# A nanobody against a CMP/dCMP-type deaminase domain

A tyrosine was the only aromatic residue of this site. It sat on a strand of the target, a CMP/dCMP-type deaminase domain-containing protein, beside a helix near the N-terminus.

Target sequence: MSNENLIEKAKVIVKPKKMRHGFTTADCGCALITDKGNIYLGVSIDTSSSIGFDAEQSAIAAMVTAGEYKIKKIVAVLEDGTVLPPCGRCREFMYQIDKDNIDTDVIVEKDKIVKLKDLLPFPWDEYL

Starting nanobody: QVQLVESGGGLVQPGGSLRLSCAASGFNFDDYFMSWVRQAPGEGFEWVSSIFRDRPLGDGDSAKGRFTTSRDDAKNTLYLQMSNLQPEDTGVYYCATERLLGARVLMTSWGQGTQVTVSS

This is the structural model for those sequences.
């Protein structure tokens, strides 16, 4: 599956909705494909009280709910298709779900893909 | 129920052209990702092209711009225009669909395939 195909899947689920107190839900969308070829989707959920979910966290939760843990490729986008690299928490989340995700292909720009290992060179849980 | 029927295959000489058709029923084209996939004799499946609505999605690197995917909403039909065909393009060509449902993408249907043979 091409990067453009996965980006389009992430883009079509972006449906921003204004929430209480000026927070916004679904202004970022994520699509991931597993090592088995299954695709899971998620949207961002902004809240106060340090609860909020990134789009990647939502997509990974759907994947884990289906009993899968190994991510082949992942992307997150804004409504206009602008690609965003994962935040630090999402980088840790992918790795801590399964250590083989250190080899996940992460689309960080429209035409740029890197391995998770390049985004997480010193995984915190390796030092426990 | 979603049904896909491929047609338009045949025997063609190297450098020739063919237009494949995928007649679709049982769904709204706007809601589905659509693809052409091929299988050469004794080989695995190879992605030829993908489209969502009217936008090509960049799949099918091996076709190198020789193949153009389009659709006709009035006829509910997906097309693959193939040009400058070579013997390595020989195989069975399939039409396939995917749709988004909640937090999942589901592969919904494959056609039966149409044979393309490129030989002297």
């Amino acid at each position: 599956m091409s990067n453009e195909n996965l980006i389009e899947k992430a883009k079509v689920i972006v449906k921003p909705k204004k929430m209480r107190h000026g927070f916004t839900t679904a202004d970022c969308g994520c699509a991931l494909i597993t090592d088995k070829g299954n695709i899971y989707l998620g949207v961002s959920i902004d809240t106060s009280s340090s609860i909020g979910f990134d789009a990647e966290q939502s997509a990974i939760a759907a994947m884990v709910t289906a009993g899968e843990y190994k991510i082949k490729k992942i992307v997150a986008v804004l409504e206009d298709g602008t690609v965003l690299p994962p935040c630090g928490r999402c980088r840790e989340f992918m790795y801590q779900i399964d250590k083989d995700n250190i080899d996940t292909d992460v689309i960080v720009e429209k035409d740029k893909i890197v391995k998770l290992k390049d985004l997480l060179p010193f995984p915190w849980d390796e030092y426990l | 129920q979603v049904q896909l029927v491929e047609s338009g295959g045949g025997l063609v000489q190297p450098g020739g052209s063919l237009r494949l058709s995928c007649a679709a029923s049982g769904f709204n084209f706007d809601d589905y990702f659509m693809s052409w996939v091929r299988q050469a004799p004794g080989e695995g499946f190879e992605w030829v092209s993908s489209i969502f609505r009217d936008r090509p999605l960049g799949d099918g690197d091996s076709a190198k711009g020789r193949f153009t995917t389009s659709r006709d909403d009035a006829k509910n039909t997906l097309y693959l225009q193939m040009s400058n065909l070579q013997p390595e393009d020989t195989g069975v060509y399939y039409c396939a669909t995917e749709r988004l449902l909640g937090a999942r993408v589901l592969m919904t249907s494959w056609g039966q395939g149409t044979q393309v043979t490129v030989s002297s």

Every structure and binding effect we discuss was predicted by computation, and none was measured. Numbering runs sequentially along each chain, without an antibody scheme.

At the start, the nanobody's CDR3 lay along that tyrosine, Y40, and its neighbors I39 and L41. CDR1 and CDR2 faced the target's helix, including N5, E8, K9 and V12.

## D59→V

Our first candidate, D59→V in CDR2, badly underperformed the starting design in silico. The aspartate had hydrogen-bonded to the target's N5 and the backbone of S2. Valine's side chain cannot do that, and it only grazed the target's E4. The pose shifted, and the binder's F33 and F52 came off the target's E8.

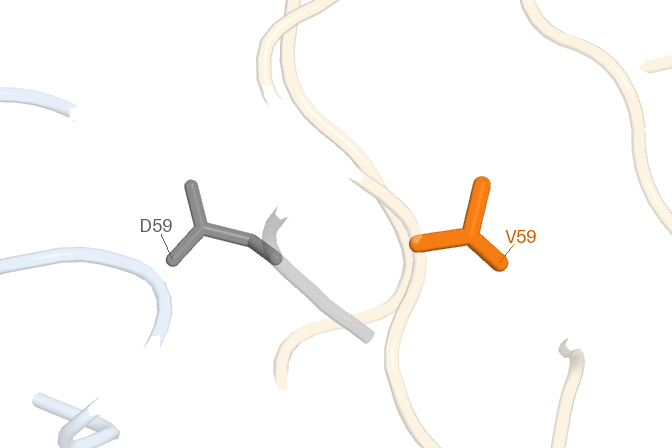
D59→V, with the old side chain gray and the new one orange; target residues, blue in these close-ups, are too distant to appear. The close-ups each come from a single predicted structure, whose polar contacts are dashed; the text follows the consensus of the predictions, so the two can differ.

## G102→D

G102→D in CDR3 was predicted to impair binding severely. The glycine had just brushed the target's L41, and with aspartate no reliable pose emerged. Perhaps the loop needed glycine's flexibility, or a charge was unwelcome near leucine.

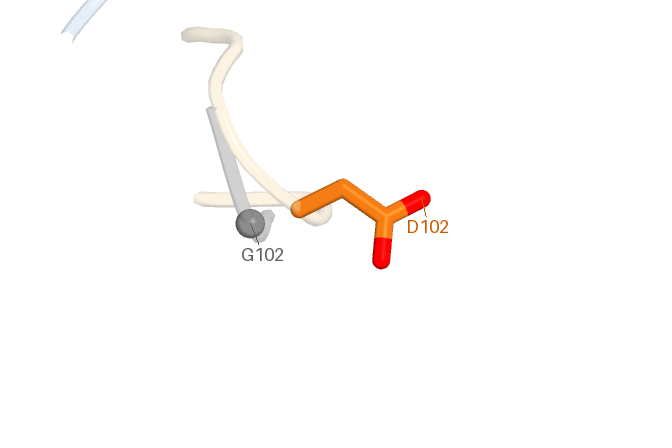
G102→D, with no target residue close enough to draw.

## L57→P

With L57→P in CDR2, we had an expected stronger binder, which became the best design so far. Leucine had rested on the target's N5 and E8, with a backbone hydrogen bond to S2, whereas proline merely skimmed E8. The pose shifted: the binder's D59 let go of S2, and F33 and F52 left E8, but framework W47 settled against the target's E4, N5 and E8. That new tryptophan contact may have outweighed the losses.

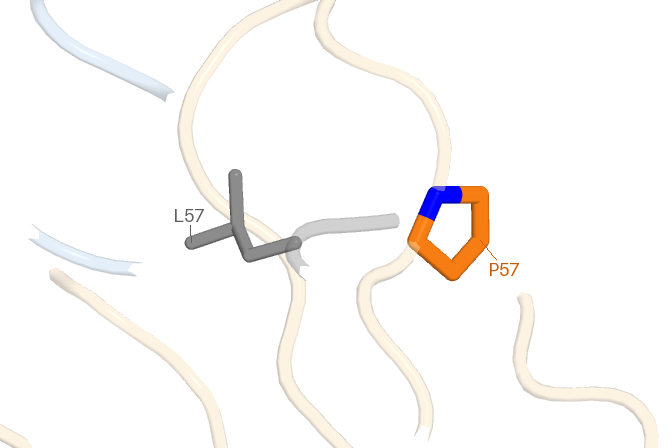
L57→P, with the old binder overlaid on the new pose and no target residue in range.

## L100→N

The CDR3 substitution L100→N left the candidate far behind the best design so far in silico. Leucine had packed against the target's L41, and asparagine gave no dependable pose. A polar amide was probably a poor partner for that hydrophobic side chain.

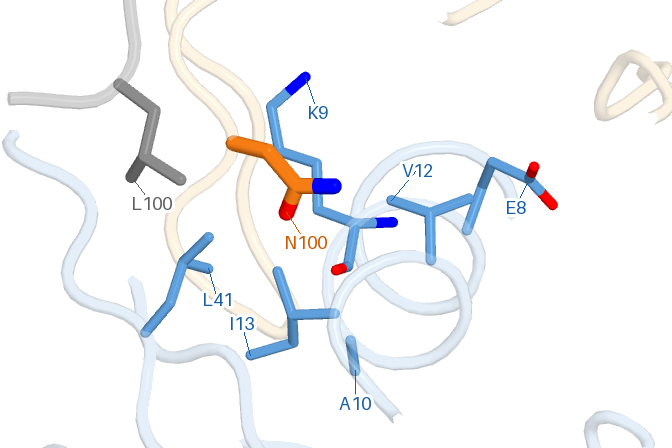
L100→N, overlaid on the earlier pose beside target residues including K9, V12 and L41.

## M107→A

M107→A, also in CDR3, left predicted binding about the same and was not kept. Neither methionine nor alanine made steady contact with the target.

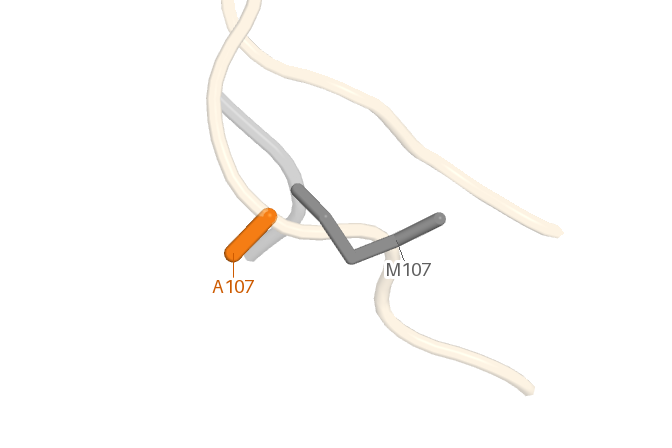
M107→A, with no target residue near enough to show.

## F33→L

F33→L in CDR1 was expected to make a much weaker binder. Phenylalanine had lain against the target's K9 and V12, and with leucine the pose became uncertain. Hydrophobicity alone apparently could not replace the broad, flat ring.

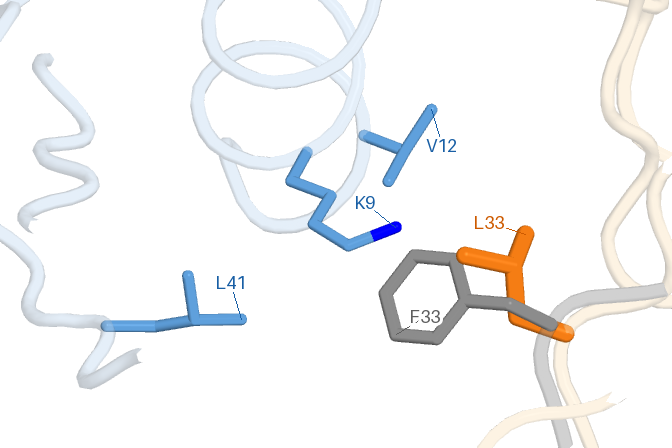
F33→L, overlaid on the earlier pose with the target's K9, V12 and L41.

## R55→Y

Next came R55→Y in CDR2, which underperformed by a wide margin in silico. Arginine had packed on the target's V12 and hydrogen-bonded to the backbone of V12 and V14. Tyrosine kept the packing but lost the bonds, which suggests that arginine's long reach and hydrogen-bond donors mattered here.

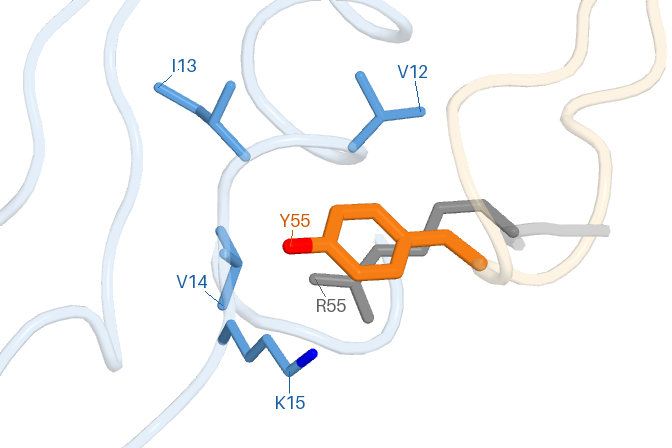
R55→Y beside the target's V12, I13, V14 and K15.

## P57→K

For P57→K in CDR2, the prediction was greatly impaired binding. Lysine might seem a natural partner for the target's E8, which proline only grazed, yet no convincing pose formed. Proline's value may have lain in restraining the loop.

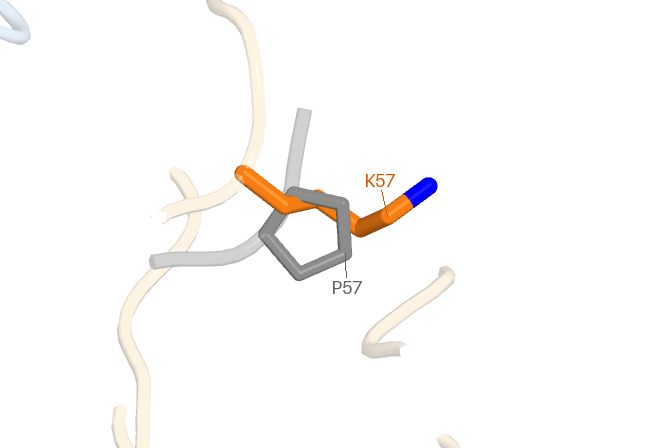
P57→K, with no target residue within drawing range.

## F33→V

The candidate carrying F33→V in CDR1 fell far short in silico. Where phenylalanine had covered the target's K9 and V12, valine produced no trustworthy pose. It was presumably too short to span both.

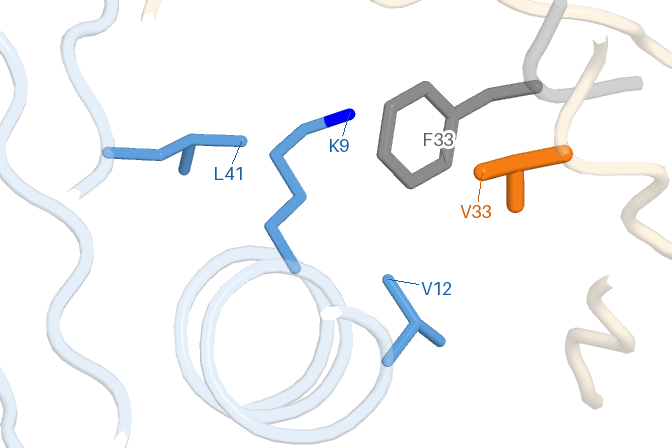
F33→V with the target's K9, V12 and L41.

## F33→Y, R104→L and V105→N

Together, F33→Y in CDR1 and R104→L and V105→N in CDR3 were predicted to impair binding sharply. Besides F33's packing, they put the strand contacts at stake. R104 had hydrogen-bonded to the target's N38 and lain on Y40, while V105 had paired backbones with I39 and packed on I39 and L41. No reliable pose remained, and we cannot blame any single substitution.

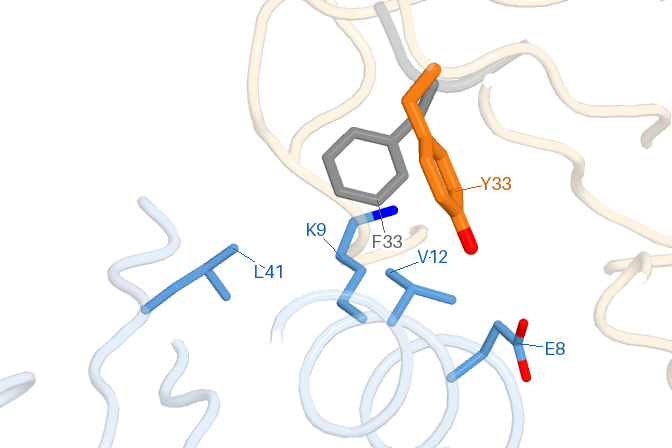
F33→Y, overlaid on the earlier pose with the target's E8, K9, V12 and L41.

## D59→V

D59→V in CDR2, now made alongside P57, outperformed the best design so far in silico and was carried forward. In this pose, neither aspartate nor valine touched the target steadily, so the hydrogen bonds that the first candidate sacrificed were no longer there to lose. The contacts did not explain the gain itself: the only new one put the binder's D61 near the target's like-charged D111. Notice that the same substitution had opposite predicted effects in different backgrounds.

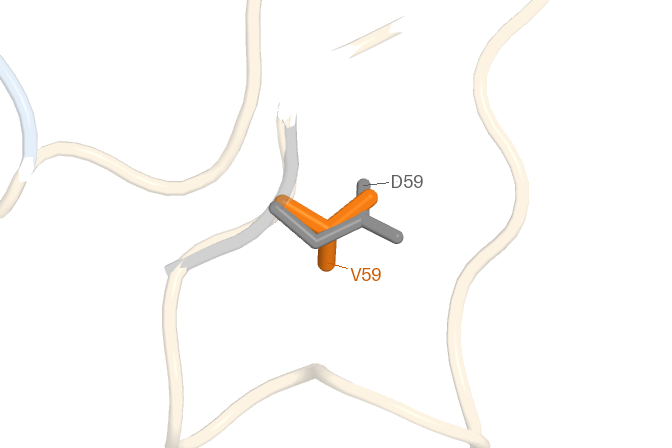
D59→V, with no target residue close enough to appear.

## S50→G

S50→G was expected to give a weaker binder. This CDR2 serine had lightly touched the target's E8, and glycine made no steady contact. Elsewhere, the binder lost hydrogen bonds from R55 to the target's V14 and from G58 to E8, along with D61's salt bridge to K110. Serine may have been holding the loop in shape.

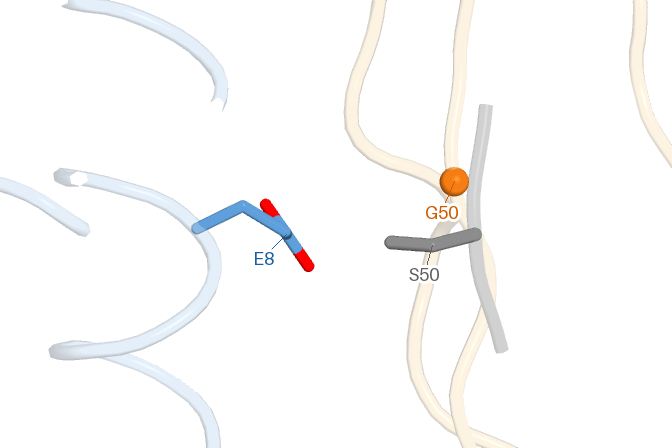
S50→G beside the target's E8.

## P57→A, A103→F and R104→G

Combining P57→A in CDR2 with A103→F and R104→G in CDR3 led to heavy underperformance in silico. A103 had hydrogen-bonded, backbone to backbone, with the target's L41, and R104 had engaged N38 and Y40. The candidate had no credible pose. A looser CDR2, a bulky ring or the missing arginine could each have contributed.

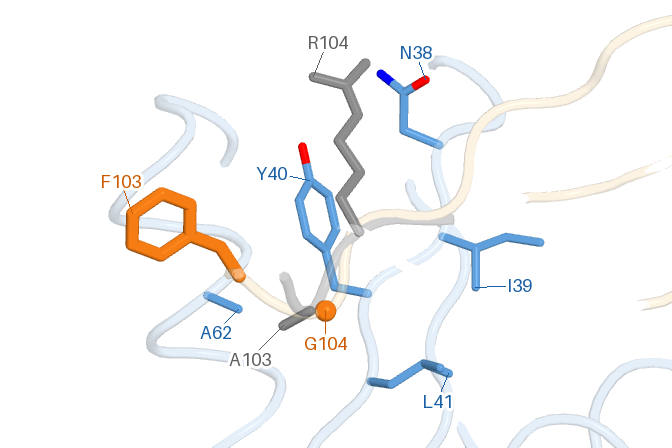
R104→G and A103→F with the target's N38, I39, Y40, L41 and A62.

## F52→Y, R55→S and E98→W

We saw a much weaker expected binder with F52→Y and R55→S in CDR2 plus E98→W in CDR3. F52 had packed on the target's V12, R55 had bonded to the backbone there, and E98 had formed a salt bridge with the target's K9. Serine lacks arginine's reach and tryptophan lacks glutamate's charge. The pose became unreliable, though the causes could not be separated.

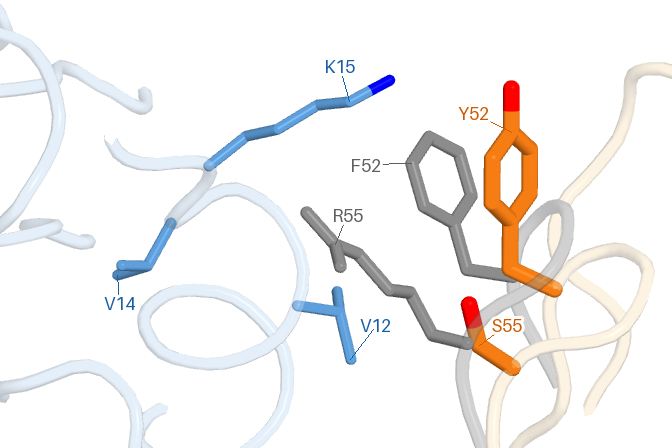
R55→S and F52→Y, overlaid on the earlier pose with the target's V12, V14 and K15.

## N28→T, L106→E and T108→S

N28→T in CDR1, with L106→E and T108→S in CDR3, was predicted to improve binding, and all three were kept. None of these positions contacted the target steadily before or after, so the contacts offered no explanation, and no one substitution could take the credit.

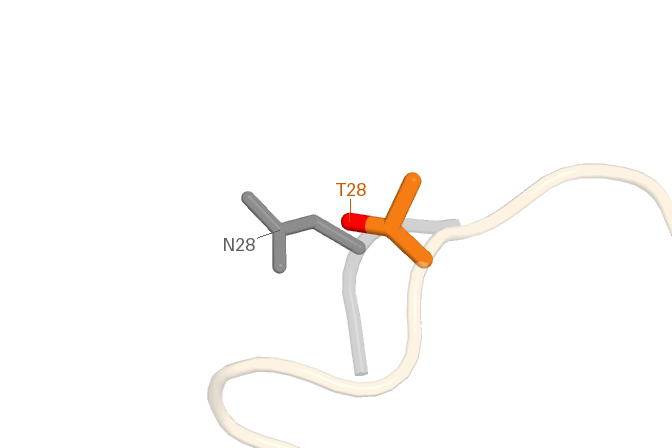
N28→T, with no target residue near enough to draw.

## F33→T

F33→T in CDR1 underperformed drastically in silico. Small, polar threonine replaced the ring on the target's K9 and V12, and no dependable pose resulted. As with leucine and valine, lost aromatic surface was a plausible cause.

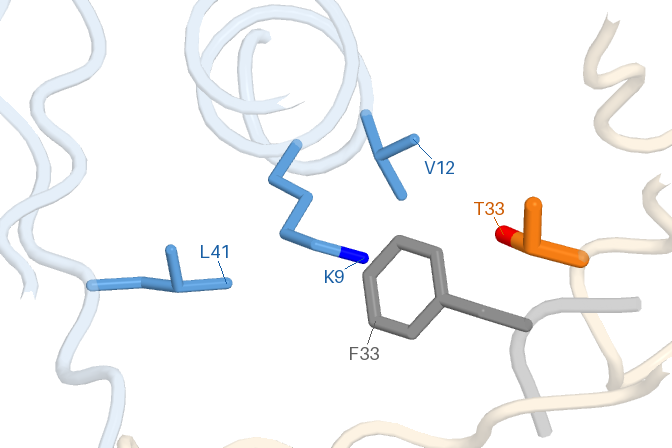
F33→T with the target's K9, V12 and L41.

## What this target wants from a binder

The best design overall carried N28→T, L57→P, D59→V, L106→E and T108→S. It far outperformed the start in silico, with a confidently predicted interface.

Final nanobody: QVQLVESGGGLVQPGGSLRLSCAASGFTFDDYFMSWVRQAPGEGFEWVSSIFRDRPPGVGDSAKGRFTTSRDDAKNTLYLQMSNLQPEDTGVYYCATERLLGARVEMSSWGQGTQVTVSS

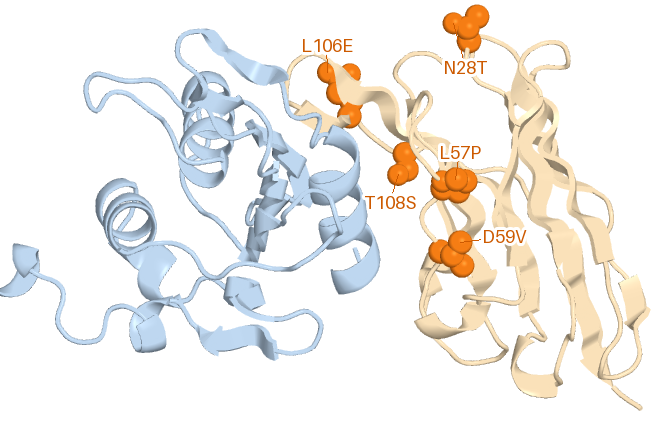
The final complex, with the target pale blue, the binder pale orange and side chains differing from the start as orange spheres.

Along the target's helix, the predictions favored phenylalanine at binder position 33 over K9 and V12, and arginine at 55 reaching the backbone of V12 and V14. The modelled interface also placed the binder's W47 on E4, N5 and E8, and F52 on V12, with salt bridges from E98 to K9 and D61 to K110. None of those residues was tested alone.

Along the strand, the predictions favored hydrophobic leucine at 100 against the target's L41, and glycine at 102. The binder's A103 and V105 paired with the strand's backbone while R104 lay on Y40, although these were changed only in groups. In CDR2, proline at 57 and serine at 50 were preferred, with valine at 59 favored only once the proline was in place.

The predictions argued against shrinking the binder's F33, bringing polar or charged side chains to positions 100 and 102, giving up R55's hydrogen bonds, or trading P57 for lysine.